Designing a minibinder against an SgcJ/EcaC family oxidoreductase

The target was an SgcJ/EcaC family oxidoreductase from Bacteroidota, or possibly one domain of it: MKKNILLLLFSIAIVLGTYAQDTATIEKQKQEIESLIDQYAQAREKRDTVLLKSILTPDIDQLVSSGEWRDGVQASVQGMLRSSSSNPGDRILTVDKIRFIGSEAAIVDARYEIKNTDGTTRKMWSTFIVIAEAGAWKITAIRNMRPSEYS

We start from this 86-residue minibinder: MIRLRDGSTMSFLKIKEDGVEWWKLVVSLPDTVTFVKIPAEVFEGDSLLEIVEFFKKVFKEYFPDLSEEENKILDRLFEKLEKKVS

In silico complex, binder last:
Amino acid sequence: MKKNILLLLFSIAIVLGTYAQDTATIEKQKQEIESLIDQYAQAREKRDTVLLKSILTPDIDQLVSSGEWRDGVQASVQGMLRSSSSNPGDRILTVDKIRFIGSEAAIVDARYEIKNTDGTTRKMWSTFIVIAEAGAWKITAIRNMRPSEYS
Amino acid sequence: MIRLRDGSTMSFLKIKEDGVEWWKLVVSLPDTVTFVKIPAEVFEGDSLLEIVEFFKKVFKEYFPDLSEEENKILDRLFEKLEKKVS
Repeated sequence: MKKNILLLLFSIAIVLGTYAQDTATIEKQKQEIESLIDQYAQAREKRDTVLLKSILTPDIDQLVSSGEWRDGVQASVQGMLRSSSSNPGDRILTVDKIRFIGSEAAIVDARYEIKNTDGTTRKMWSTFIVIAEAGAWKITAIRNMRPSEYS
Repeated sequence: MIRLRDGSTMSFLKIKEDGVEWWKLVVSLPDTVTFVKIPAEVFEGDSLLEIVEFFKKVFKEYFPDLSEEENKILDRLFEKLEKKVS
């Protein structure tokens, strides 16, 4: 029913196309980085420690929204296992920005919106630092933030 | 992201560009990288699977000239994406 209404409006703003060769390479790198962030979210959701270890550098550090530091892969794994059991439900990841720093590093800003079972929404902003190592992008730093009510 | 053995990929996620939140599908085939993006507000209330099915219809309608091999790759990519979001 909702799709029929959208078709009747004829005003759906659909943008599509094929990337030129110059931009196709950059877009493939963006795809790889976006996939990396999605794999991180997937590992948390499924408590997949093997996947999590495969996408982090050994020297990863993470500052969570409480102010706690988690240094190293083992601390990241333990933190994931402790926290992931309390976040069921619909998660929407939005990638706000990817900013390349040279050819082998990038800053990724993303937001999670989680709809709780009582209908309320909680939000977390995350910044990831990612680096290219041996032909693969990996996460080397994570900074989690809770948005303030004051703007 | 879905990745096939031949290196073809499909990504589907929400992004922000030019002040607008979009759902964006990017399909990387051996020789081309194509995309579809639609403002996320179009899909208020839809499940992820419903959104993916709409993107599949749009992609097939607007990129009809794919080779038989490219269509097989595309079908495999969408099948895996549909499973992931189900």

Picture the starting site in three parts. The binder's fourth strand paired with a largely hydrophobic target stretch, Ile12 to Tyr19. Its second strand paired with target Val95. And several binder side chains met a polar target helix carrying Gln31, Glu34 and Asp38.

All structures and binding outcomes here were computed, not measured. Each mutation was made in the best binder so far, which I'll call the working design.

The first design, L13R/F43Q, was predicted to lower affinity. Binder Leu13 had rested against target Glu34 and Val95, while Phe43 had no steady partner. The variant could not be placed reliably, so losing leucine's packing is only a possible cause.

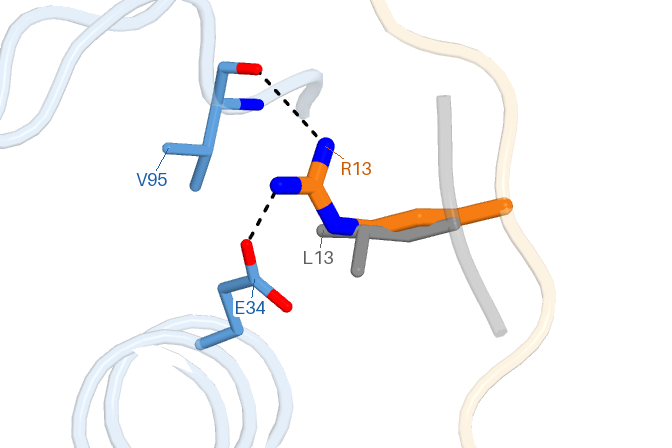
L13R beside target Glu34 and Val95, with the old side chain gray, the new one orange and target residues blue. Dashes in these pictures mark polar contacts in a single prediction; only those that persist from model to model count as bonds in the text.

With L13F/K84I in place, the binder was expected to bind worse. This put a bulkier ring at position 13 and removed the charge that binder Lys84 had offered target Asp38. No dependable pose emerged, and either mutation could have been responsible.

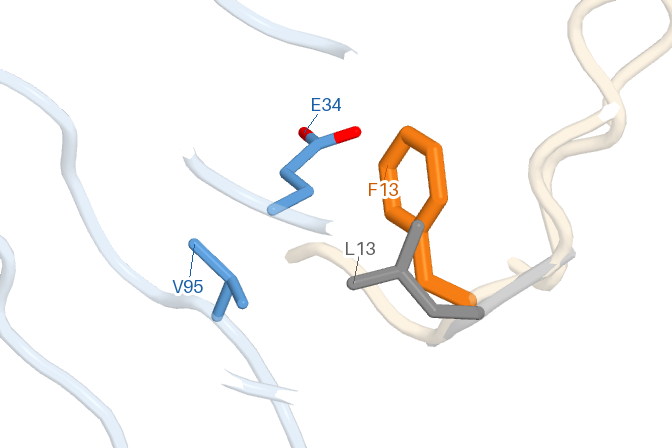
L13F laid onto the earlier pose, near target Glu34 and Val95.

The binder bearing T34Q was modelled to engage less tightly than the working design. Its Thr34 had packed against target Thr18, and with glutamine the pose became uncertain. Branched threonine suits strands, so it may have helped hold this one in shape.

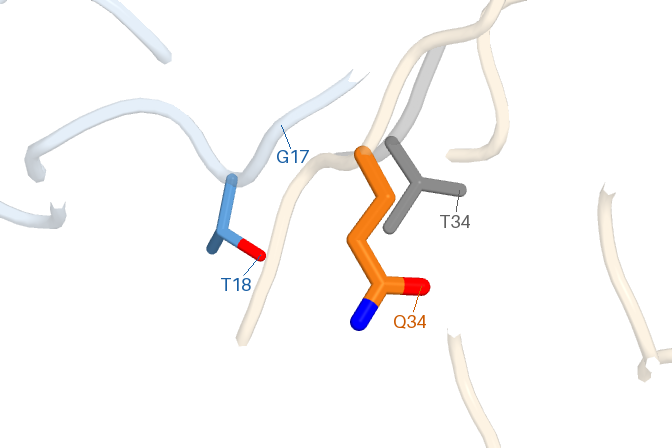
T34Q near target Gly17 and Thr18.

Next, F35A/I38L lowered predicted binding. Binder Phe35 had covered target Val15, Leu16, Gly17 and Tyr19, while binder Ile38 met target Ile14. Alanine offers far less hydrophobic surface, but with two mutations and no clear pose, the cause stayed open.

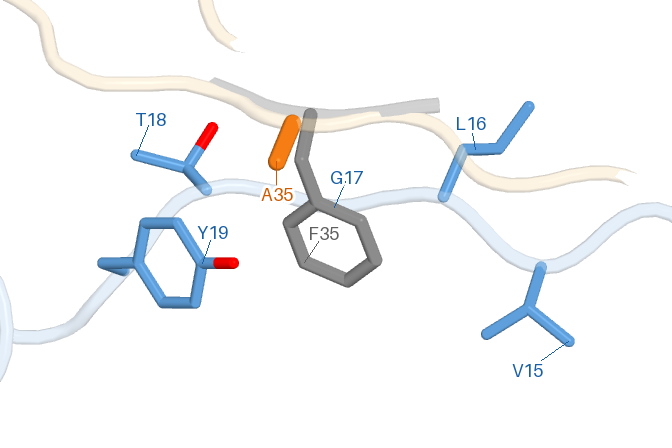
F35A laid onto the earlier pose, along target Val15 to Tyr19.

Engineered into the working design, K84R greatly tightened computed binding. Lysine had formed a salt bridge with target Asp38; arginine bridged both Asp38 and Glu45 and packed against Gln42. Its broad charged tip probably suited acids spaced along a helix. The pose also shifted: binder Met1 moved from target Gln31 and Ser35 to Asp38, Gln39 and Gln42, and binder Thr9 lost its hydrogen bond to target Gln31. K84R was carried forward.

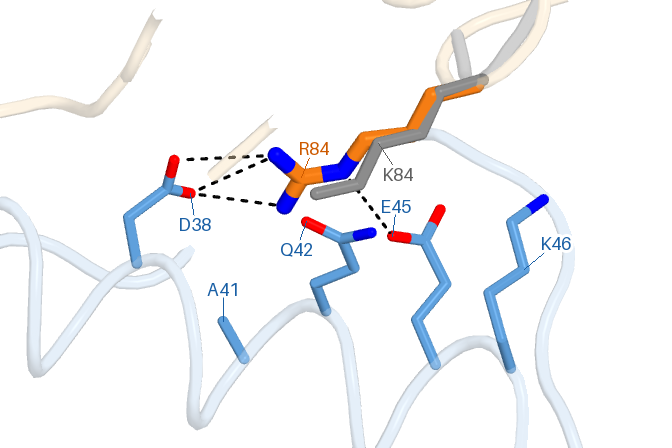
K84R near target Asp38, Gln42 and Glu45, with the old binder laid onto the new pose.

In silico, F12Y/V33Y reduced affinity. Both positions kept their backbone hydrogen bonds, and binder Tyr33 additionally reached target Gln21, Lys28, Gln31 and Glu32. However, binder Val26 and Arg84 lost their packing on target Gln31 and Gln42, respectively. Perhaps the new contacts displaced more useful ones.

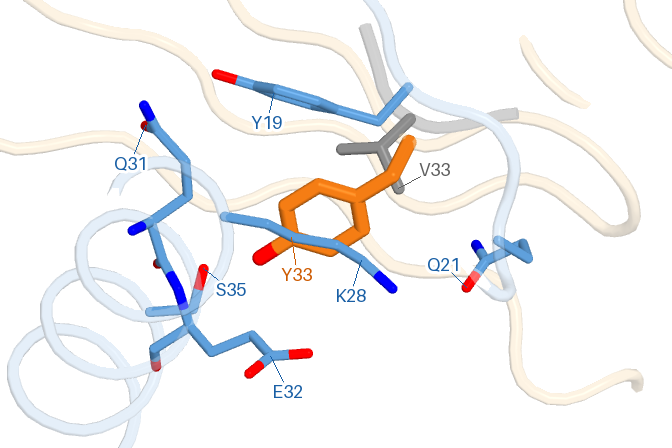
V33Y among target Tyr19, Gln21, Lys28, Gln31 and Glu32.

With E21R/F63I, the prediction was weaker binding. Binder Glu21 had formed a salt bridge with target Arg111. Arginine hydrogen-bonded to target Thr94 but brought two positive charges together, a likely cost. Binder Ile63 still touched target Leu16, though that mutation may also have mattered.

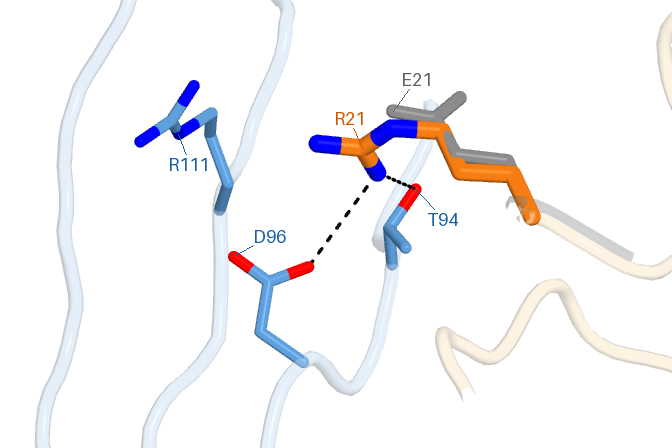
E21R near target Thr94, Asp96 and Arg111.

The design bearing K14I/P39Y was predicted to hold on far less tightly. Binder Lys14 had lain across target Ile92 and Thr94 while pairing its backbone with Val95, and binder Pro39 had met target Ala13. With both pairing strands altered, no convincing complex emerged.

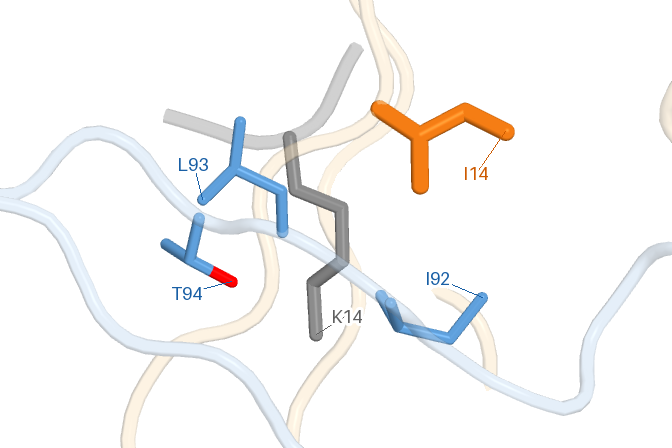
K14I laid onto the earlier pose, beside target Ile92, Leu93 and Thr94.

S11R sharply lowered modelled binding. Binder Ser11 had hydrogen-bonded to target Ser35 and nestled against Asp38. The variant's position was unresolved, but arginine may simply have been too large, despite the acids nearby.

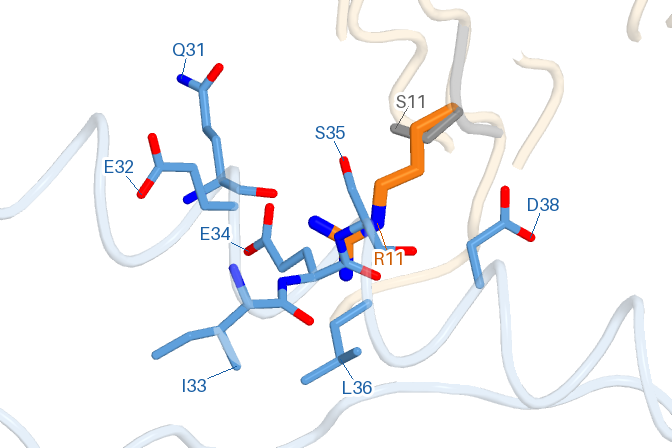
S11R laid onto the earlier pose, against target Glu34, Ser35 and Asp38.

Introduced alone, P39W greatly loosened predicted binding. The binder's compact proline had sat against target Ala13, and tryptophan gave no trustworthy pose. As with the earlier tyrosine, added bulk or lost backbone rigidity could have been the trouble.

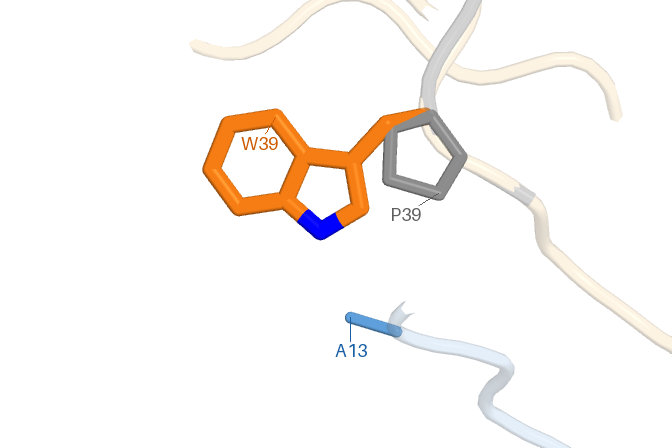
P39W laid onto the earlier pose, beside target Ala13.

By computation, K16E/S86Q cut affinity severely. Binder Lys16 had paired its backbone with target Val95 and packed against Asp96, whereas binder Ser86 only grazed target Pro88. Repulsion between glutamate and Asp96 is a reasonable guess, though the pose was uncertain and neither mutation was tested alone.

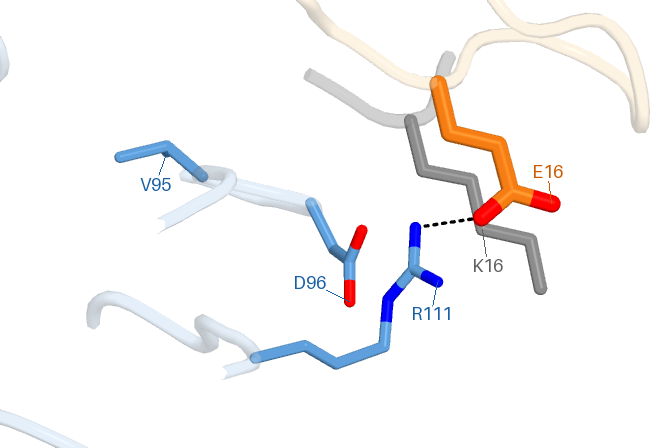
K16E near target Val95, Asp96 and Arg111.

With K37A in place, binding was expected to weaken. Alanine kept the backbone hydrogen bond to target Val15 but lost the packing against it, and several contacts elsewhere shifted. Lysine's long carbon chain probably served as hydrophobic surface.

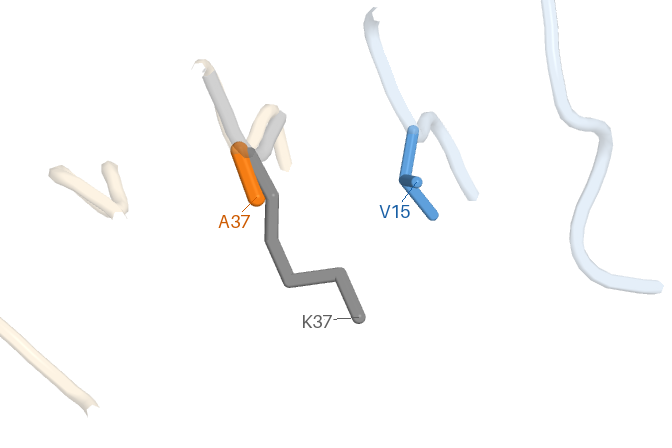
K37A beside target Val15.

The binder carrying V26E/K37P engaged far less tightly in the prediction. Its Val26 had packed against target Gln31, and proline at 37 lacks the amide hydrogen for pairing with target Val15. Either change could explain why no settled pose appeared.

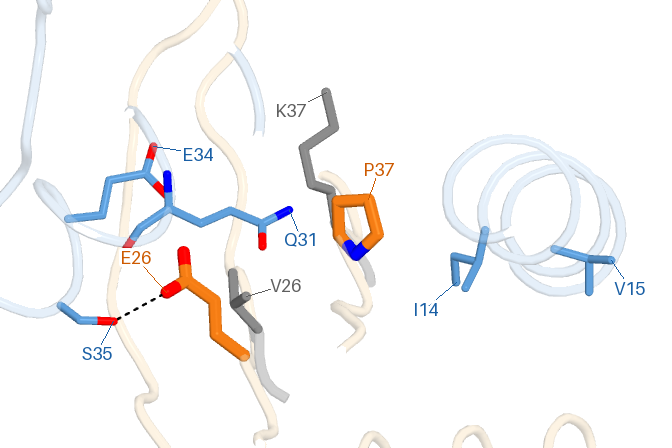
V26E/K37P with target Ile14, Val15, Gln31, Glu34 and Ser35.

Then Y62S/R84K lowered computed binding steeply. Binder Ser62 still touched target Leu16, but Lys84 found no steady partner, and binder Phe12 lost its backbone hydrogen bond to target Asp38. That fit the earlier preference for arginine, although shrinking Tyr62 may have contributed.

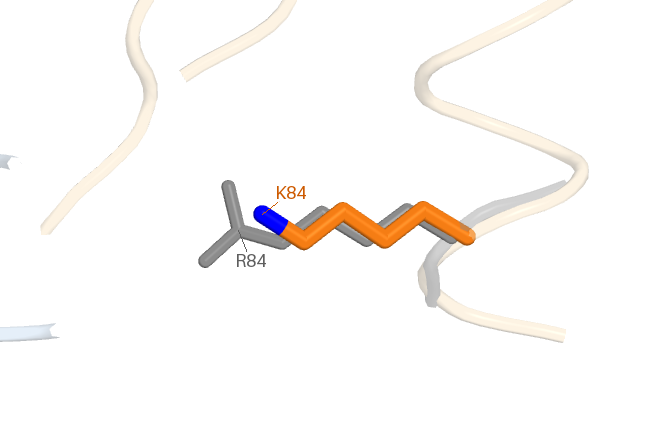
R84K with the old binder laid onto the new pose, and no target residue close enough to draw.

Placed in the working design, L13K greatly weakened predicted binding. Leucine had packed against target Glu34, and lysine, despite its complementary charge, left the pose in doubt. Together with the arginine and phenylalanine designs, this suggested a need for a medium-sized hydrophobic side chain.

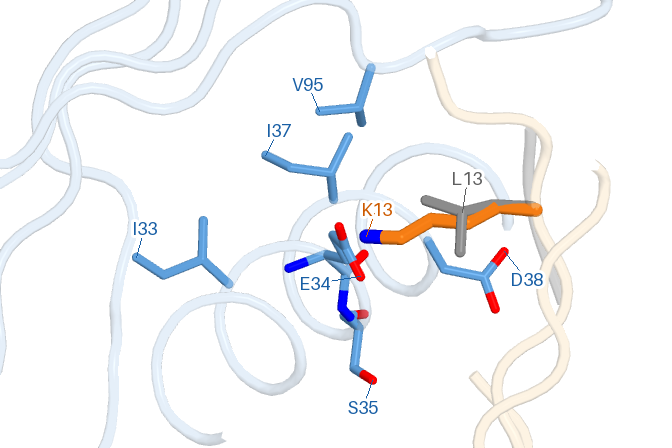
L13K laid onto the earlier pose, near target Glu34, Ile37, Asp38 and Val95.

In silico, R84V brought a large drop in affinity. Short, uncharged valine could not reproduce the salt bridges to target Asp38 and Glu45, which may be why the binder could no longer be placed with confidence.

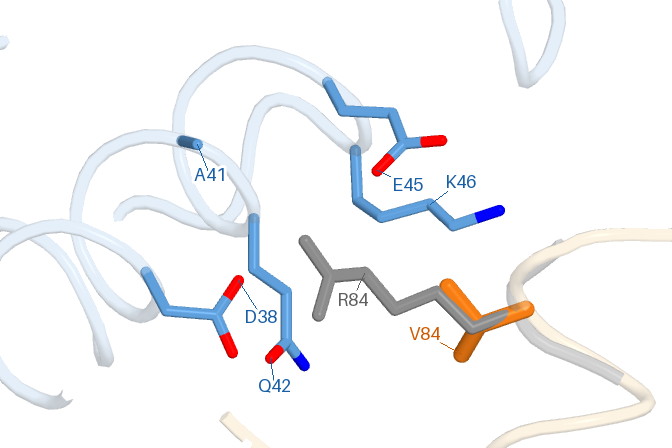
R84V laid onto the earlier pose, near target Asp38, Gln42 and Glu45.

With Y62H, the design was expected to bind far worse. Binder Tyr62 had leaned on target Leu16, and histidine yielded no reliable arrangement. Like serine before it, the smaller polar residue may have covered that leucine poorly.

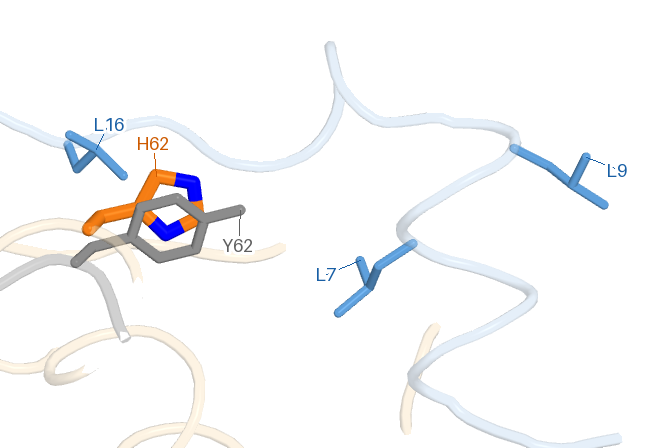
Y62H near target Leu7, Leu9 and Leu16.

The binder bearing F35Y was modelled to engage much less tightly. The ring stayed on target Val15, Leu16 and Gly17, trading Gln31 for Tyr19, and the backbone pairing survived. These contacts don't explain so large a loss, though burying a hydroxyl can be costly.

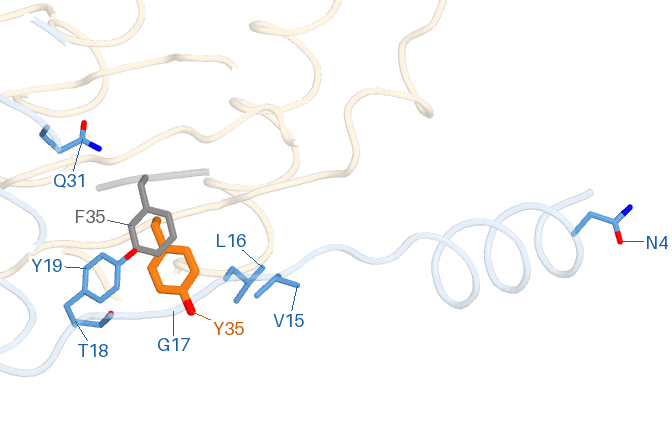
F35Y among target Val15 to Tyr19 and Gln31.

V26I/T32K raised predicted binding. Binder Ile26 kept valine's packing against target Gln31. Binder Thr32 had only brushed target Thr18 to Gln21, whereas Lys32 packed against Thr18 and made a backbone hydrogen bond to Gln21. Binder Thr34 lost its hydrogen bond to target Thr18. A closer fit at either mutated position could explain the gain, and both mutations were kept.

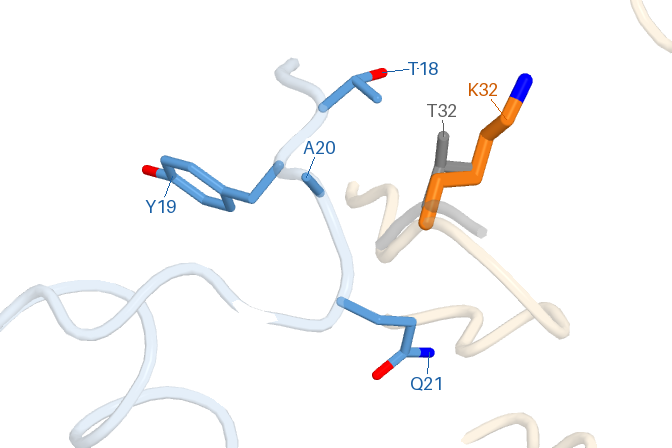
T32K beside target Thr18, Tyr19, Ala20 and Gln21.

The best design overall, predicted to bind far better than the start, carried V26I/T32K/K84R: MIRLRDGSTMSFLKIKEDGVEWWKLIVSLPDKVTFVKIPAEVFEGDSLLEIVEFFKKVFKEYFPDLSEEENKILDRLFEKLEKRVS

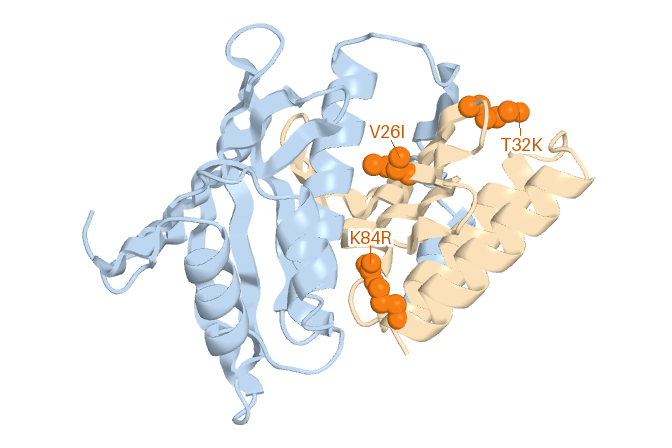
The final complex, with the target pale blue, the binder pale orange and side chains that differ from the start as orange spheres.

So what does this target want? Along its polar helix, the predictions most clearly favored arginine at binder position 84, which in the final complex met target Asp38 and Gln42, though no longer Glu45. They also favored the binder's small Ser11 and aliphatic Leu13. Along the target's hydrophobic stretch, they favored intact strand pairing, supported by binder Thr34, Phe35, the long Lys37, the compact Pro39 and Tyr62. Binder Ile26 and Lys32 were favored as a pair.

Around target Val95 and Arg111, paired mutations gave more tentative support for keeping binder Lys14, Lys16 and Glu21. The predictions argued against bulk at binder positions 11 and 39, charge at 13, a hydroxyl at 35, small polar residues at 62, and like charges facing each other across the interface.